A nanobody against methylated-DNA--protein-cysteine methyltransferase

The target was methylated-DNA--protein-cysteine methyltransferase from Pseudomonadota.

Target sequence: MNAGPDPQADPGAALTALLGQPPQGPAALAAAWFDTPLGAMIAVADSDRLHLLEFVEREALPAELRRLAKGAGGRIGPGRTAVTDRAEAQITAYFASGLTAFDLPLALHGTDFQQQVWRELQRLPAGATISYAELARRIGRPSAIRAVARANGANQIAVVIPCHRVIGSDGGLTGYGGGLWRKRALLDHETRHFPA

Starting nanobody, numbered sequentially along the chain: QVQLVESGGALVQPGGSLRLSCAASGFTVRIAYMRWYRQAPGKEREWVAGIIGDRSFTSYEDSVEGRFTISRDDARNTVYLQMNSLKPEDTAVYYCAALVVVSPDEVEYYWGQGTQVTVSS

This is the structural model for those sequences.
């Protein structure tokens, strides 16, 4: 095996910048960075479950990480776990060979309503899209379109929970926390590589 | 045994062109995330371009977009970097790198030895 230099040469400094303070004491959660064709991602996991997976350029990422560190009762430190390694492998396979189903143990941090939306999103296959109105209908809340859209946008596990597969009724992309260009790129990739 | 072997580095005049090659063995380039990096004297290594997937999803660092083209020849298991309109600031050692999924749970990173590109009159 011949492993070259890691382009994330100082993960402790990167994490300090995101959290607003250096990690102190033993970490309950490990944060690992990896590159994708759409930019760098950060995965945060314990030994058992993936808690967060985001494009680094997401504006909300520092706030999400601070809430995760506080709400889970754990510190986030730099490092890899078997779960962050699995996330990296599956995201890479998704881009390389068209992995159609992620198999990752998730820890979902959100209200009962948010988790209902996110579980319904996980039923959307690659290559399919639905509208926000249809998502609201599927969860039994057809009048809650704005609340569904907010829950869709609050997803903290990018790509694996496919919030990018929800679009406007007119086909418009509307929004994406990682930037509309990423949403377009993900949807184009799925259309090209996944049978309908 | 995985190997990445770069070639094609040379001394060229500003405005010139070069094509770098990266011959891979021990894995299939079509299913790996193949990348080019460069490191200028006194600077940190920086990503230049990447290619992944059956339909060649490509991406470029801003300063080279429009001038450099990454491509892949799956039959020869080789990745290329076509560099046009070269500038003195493109002077660096250029490295081929691979990110390879080796199991459903694991990736491995590989690097080549580098090839020197010098843009100077």

Nothing here was measured; the structures and binding effects were all predicted by computation.

The first step, R35→L/D105→N, replaced two binder residues that formed salt bridges, R35 with target D35 and D105 with target R86. The variant scored far below the starting design, which remained the current lead. It could not be placed reliably on the target. Losing both charge pairs was a plausible cause, though their shares could not be separated.

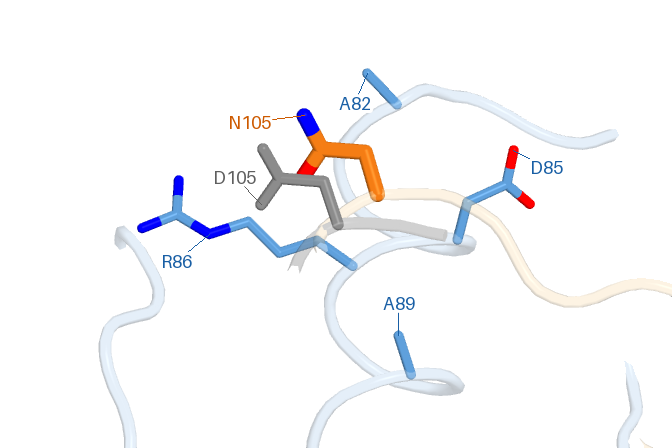
D105→N near target D85, R86 and A89, with the old side chain gray, the new one orange and target residues blue. Each close-up shows one of several predicted models, with close polar atoms joined by dashes; the description keeps to bonds found in a majority of the models.

Next came R55→D/D105→Y. In CDR2, R55 had rested against target R192 and H193, while D105 in CDR3 had paired with target R86. This design outperformed the start in silico and became the current lead. D55 formed a salt bridge with target R192 and a hydrogen bond with H193, and Y105 lay against target R86. Removing a positive charge beside an arginine may have helped, but so may the new aromatic contact.

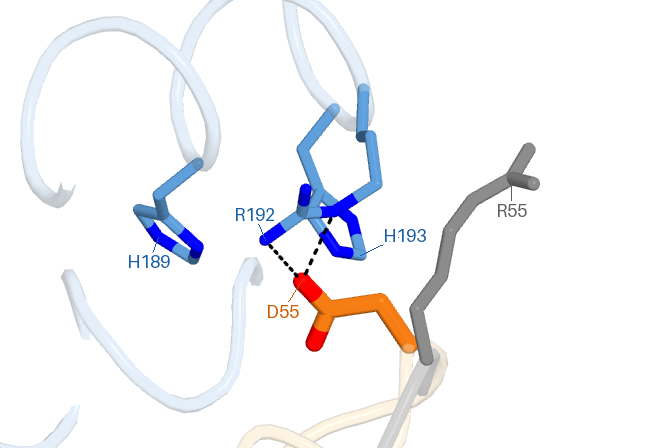
R55→D beside target H189, R192 and H193.

P104→H changed a CDR3 proline whose backbone hydrogen-bonded to target Q90. The substitution was expected to hurt and was dropped. Histidine only grazed target R86, A89 and Q90, without the hydrogen bond. The loop may have sat less well, though these light contacts gave no firm explanation.

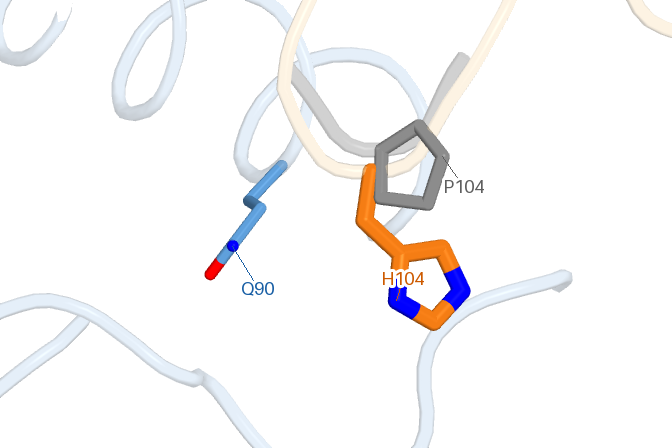
P104→H beside target Q90.

Y33→N/F57→M/P104→H/Y109→R involved all three binder loops. Y33 had covered target D35, T36 and P37, and F57 had met target P37, L38, F95 and H189; P104 and Y109 had hydrogen-bonded to target Q90 and E88, respectively. The combination scored below the current lead. The nanobody adopted a different pose, with N33 at target G127 and T191, M57 at target R184, L187 and D188, H104 near target R123, and R109 at target A196. Removing three aromatic side chains together probably undermined the original fit.

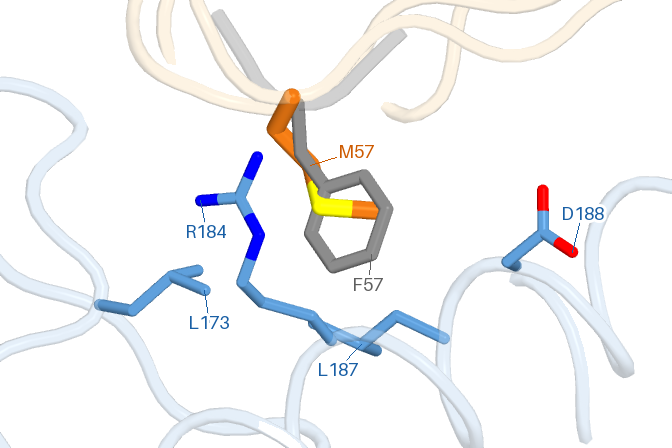
F57→M near target L173, R184, L187 and D188, with the old binder laid onto the new pose.

D55→G removed the side chain that engaged target R192 and H193. The result was about level with the current lead, which kept its aspartate. Glycine made no lasting contact and two hydrogen bonds elsewhere disappeared, while binder W47 reached target A3 and binder D54 reached target H193. The salt bridge thus seemed dispensable, or at least replaceable by other contacts.

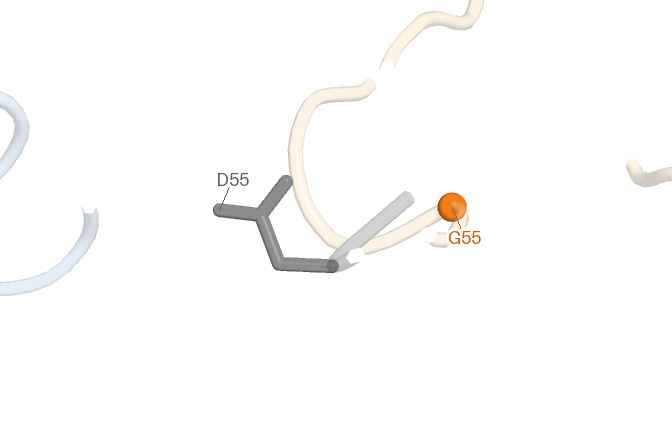
D55→G, with the old binder laid onto the new pose.

In CDR3, L99→K replaced a leucine that leaned on target T92. Lysine scored above the current lead and was carried forward. It kept the T92 contact, formed salt bridges with target D35 and E88, and hydrogen-bonded to the D35 backbone, although binder Y109 lost its packing against E88. Lysine probably suited the site because its hydrocarbon stem could stand in for leucine while its amine reached two carboxylates.

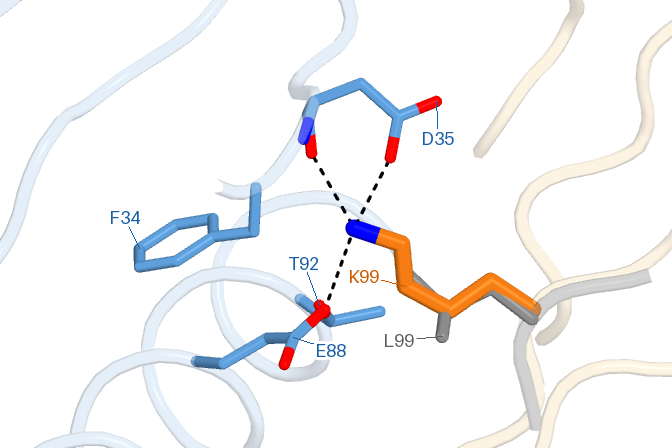
L99→K among target F34, D35, E88 and T92.

D55→R/F57→L/K99→L/Y109→H altered that lysine along with D55, then lying against target R192 and H193, F57, against target P37, F95 and H189, and Y109, bonded to target E88. The variant underperformed the current lead in silico by a wide margin. L99 lacked the salt bridges, R55 only brushed target R192, and L57 no longer reached target H189, while H109 preserved the hydrogen bond. Poorer charge matching was a likely contributor, but no substitution was isolated.

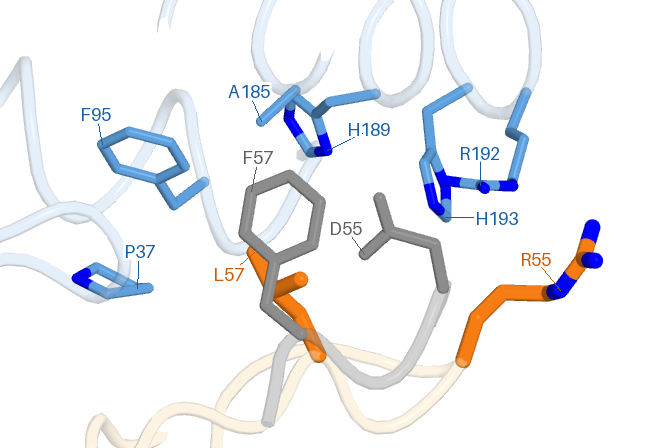
F57→L and D55→R near target P37, F95, H189, R192 and H193.

The following step was D55→G/K99→L/P104→R/Y105→G. D55 had adjoined target R192 and H193, K99 had bridged target D35 and E88, P104 had skimmed target R86, A89 and Q90, and Y105 had rested on target R86. Together the changes were expected to hurt greatly, and none was kept. G55 had no stable partner, L99 retained only target T92, and R104 and G105 made glancing contacts. Losses of charge pairing and packing may have added up.

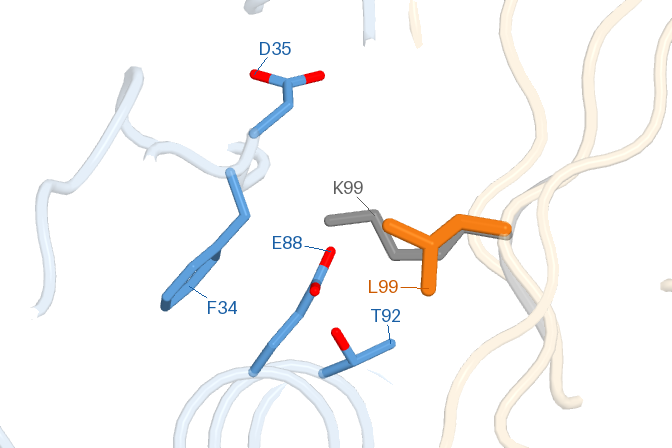
K99→L among target F34, D35, E88 and T92.

K99→T alone put a short polar residue in place of the lysine that contacted target D35, E88 and T92. It scored about the same as the current lead, and lysine stayed. Threonine hardly reached target E88 and T92, but the pose shifted, bringing binder Q39 to target Q8 and binder Y109 to target G4 and P5. These additions may have offset the missing salt bridges.

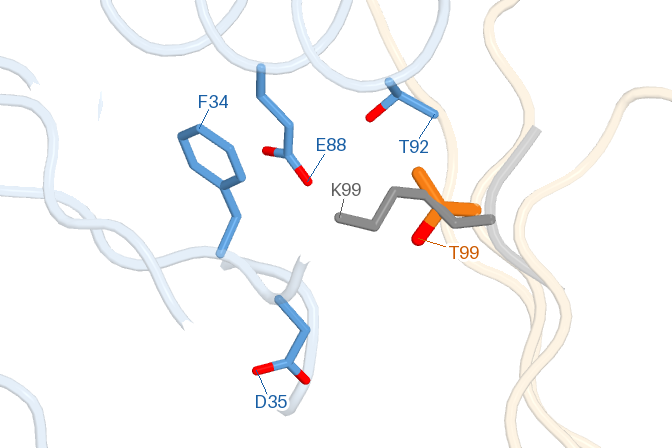
K99→T with target F34, D35, E88 and T92.

Y109→D replaced the CDR3 tyrosine that hydrogen-bonded to target E88. It underperformed in silico and was set aside. The new carboxylate sat close to that of E88, suggesting that repulsion had replaced a favorable bond. Binder E44 also approached target D6, another like-charge pair, and binder F57 lost contact with target H189.

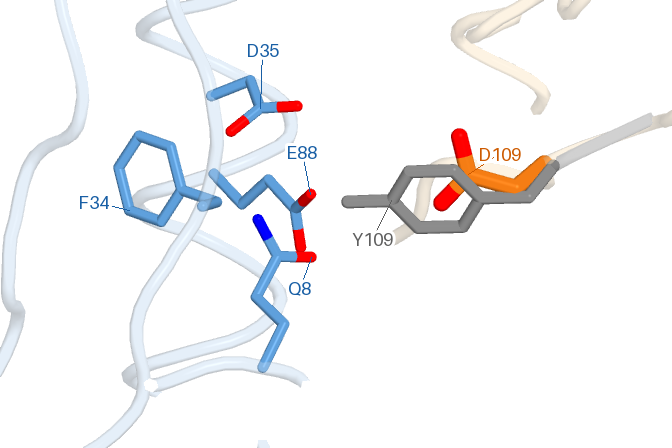
Y109→D near target Q8, F34, D35 and E88.

I31→F enlarged a CDR1 residue that only just reached target A96. It was expected to make little difference and was not adopted. Phenylalanine made the same marginal contact, as might be expected at the rim of an interface.

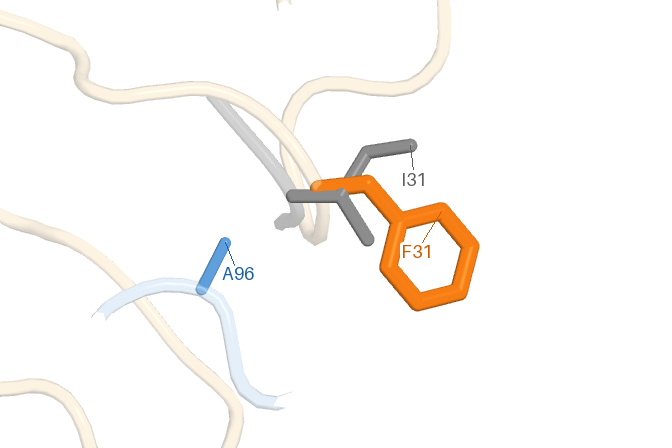
I31→F beside target A96.

I31→T/Y33→F/P104→R/E106→S combined three peripheral positions with a central one. I31 had grazed target A96, while P104 and E106 had skimmed the target helix around A89. Y33 had covered target D35, T36 and P37 and hydrogen-bonded to the T36 backbone. The design scored above the current lead and replaced it. F33 kept the packing without the hydrogen bond, the R104 backbone bonded to target Q90, and binder K99 gained packing against target E88; T31 and S106 remained marginal. The tyrosine hydroxyl appeared unnecessary, but the gain could not be assigned to any one substitution.

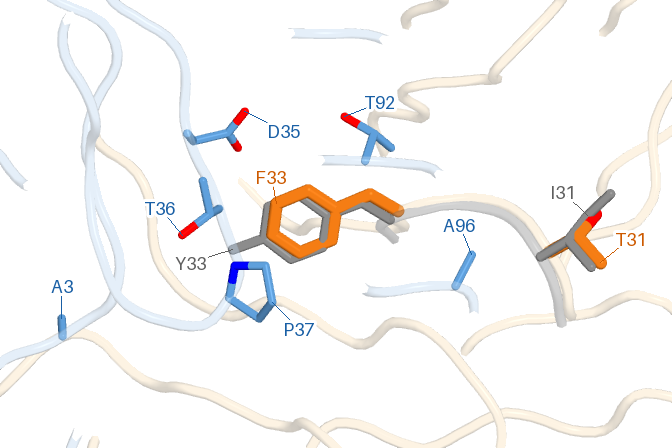
Y33→F and I31→T near target D35, T36, P37 and A96.

In S56→D/Y105→P, the serine had lightly touched target H193, and the tyrosine had met target R86 through both packing and a backbone-to-backbone hydrogen bond. The pair scored below the current lead. D56 found no steady partner. P105 still touched R86, but that hydrogen bond was gone, as was the one between binder R104 and target Q90. Proline lacks an amide hydrogen and restricts the backbone, so it may have distorted this stretch of CDR3.

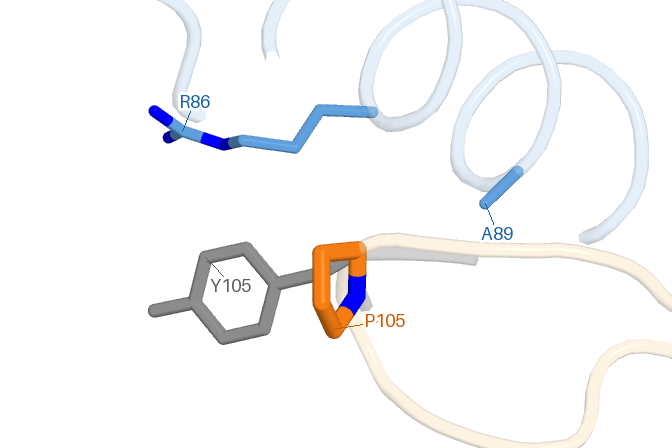
Y105→P beside target R86 and A89.

F57→L exchanged the ring that contacted target P37, L38, F95 and H189 for a smaller hydrophobic group. It roughly matched the current lead in silico, and phenylalanine was retained. Leucine held only P37 and F95, while binder Y37, D55 and S59 gained contacts. Covering those two target residues may have been sufficient.

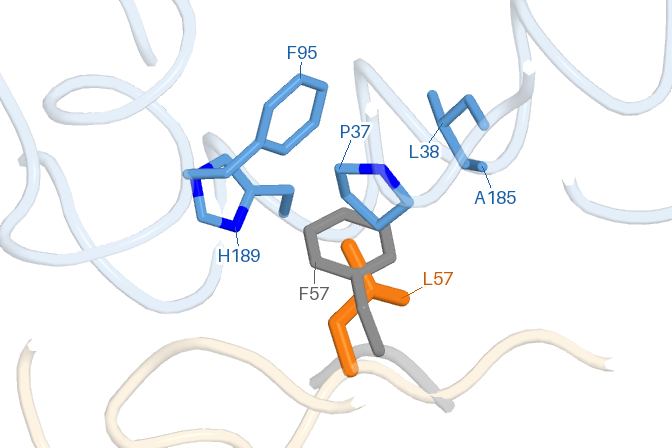
F57→L among target P37, L38, F95 and H189.

I52→V/Y105→K changed an isoleucine seated against target P37, F95 and A96, together with the tyrosine at target R86. The pair was expected neither to help nor to hurt, leaving the current lead in place. Valine kept the same partners, and lysine lay against R86 without the backbone hydrogen bond. Both positions seemed to tolerate changes that preserved packing.

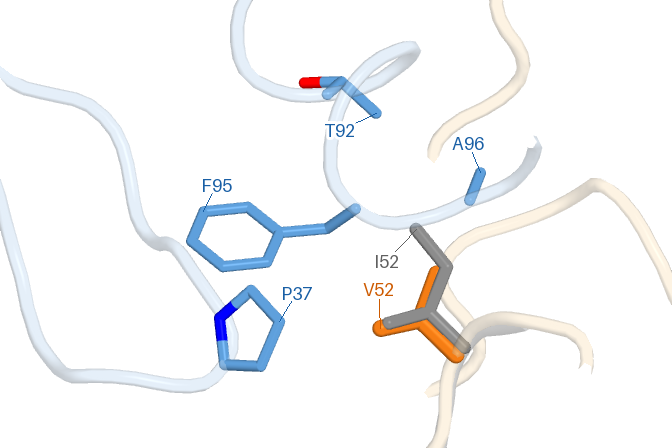
I52→V among target P37, T92, F95 and A96.

K99→L/Y105→P replaced the lysine between target D35 and E88 and the tyrosine bonded to target R86. This variant scored far below the current lead, and no dependable binding pose emerged. The drop exceeded that of the earlier P105 variant, suggesting that leucine at binder position 99 added to the damage.

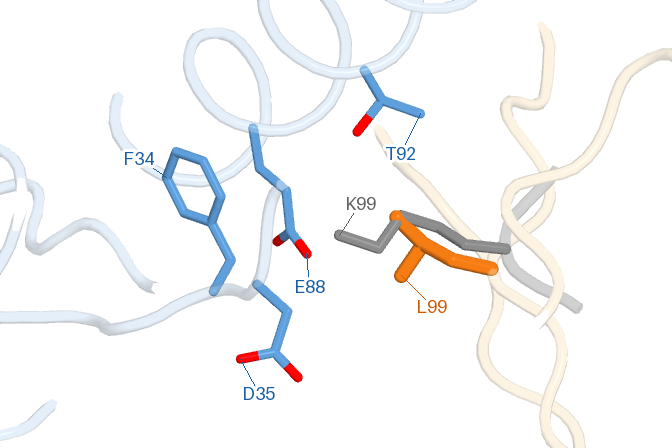
K99→L near target F34, D35, E88 and T92.

Another step made S56→D/R104→P/V107→P/Y109→D. S56 had brushed target H193, R104 had bonded to target Q90, V107 had rested on target E88 and A89, and Y109 had bonded to target E88. The set underperformed the current lead in silico. P107 still fitted against the target helix, but D56 had no steady contact, the backbone bonds to target Q90 and R86 were lost, and D109 faced target E88. That repulsion was a likely contributor, since Y109→D had been unfavorable alone.

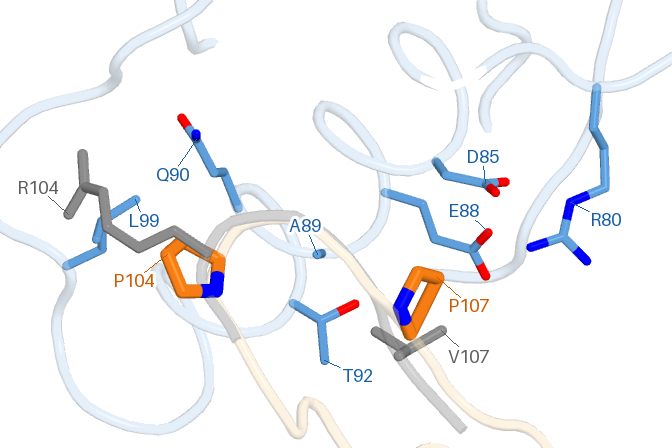
V107→P and R104→P near target D85, E88, A89, Q90 and T92.

S56→D was then made alone, at the serine bordering target H193. It scored about level with the current lead and was not kept. D56 again lacked a stable partner, binder D55 gained contact with H193, and binder Y105 lost its backbone bond to target R86. This pointed to proline as the main liability in S56→D/Y105→P, probably for reasons beyond that one bond.

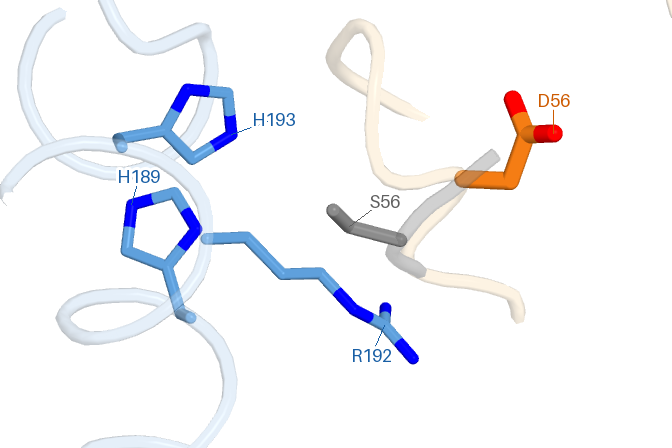
S56→D near target H189, R192 and H193.

The best design overall carried I31→T/Y33→F/R55→D/L99→K/P104→R/D105→Y/E106→S. It scored far above the starting nanobody, and its interface was predicted with confidence.

Final sequence: QVQLVESGGALVQPGGSLRLSCAASGFTVRTAFMRWYRQAPGKEREWVAGIIGDDSFTSYEDSVEGRFTISRDDARNTVYLQMNSLKPEDTAVYYCAAKVVVSRYSVEYYWGQGTQVTVSS

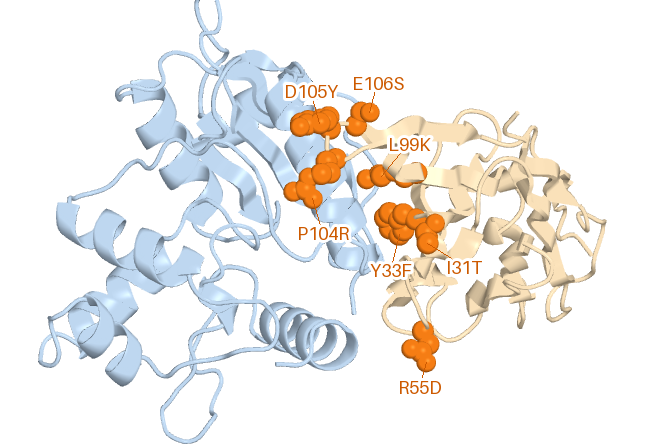
The final complex, with the target pale blue, the binder pale orange and side chains that differ from the start as orange spheres.

The predictions favored positive charge facing target D35 and E88, supplied by binder R35 and K99, with Y109 as a neutral hydrogen-bond partner for E88. Lysine was preferred to leucine at binder position 99, although threonine matched it in a shifted pose. The target surface around P37, F95 and A96 suited hydrophobic side chains at binder positions 33, 52 and 57, with an aromatic ring retained at 33 and smaller residues tolerated at the other two. Binder V101, R104, Y105 and V107 followed the target helix from R86 to A93 through packing and backbone hydrogen bonds. Near target R192, aspartate or glycine served at binder position 55, and binder positions 31 and 56 appeared permissive. The predictions argued against aspartate at binder position 109, histidine at 104 and probably proline at 105, and against combinations that stripped away several salt bridges or aromatic contacts at once.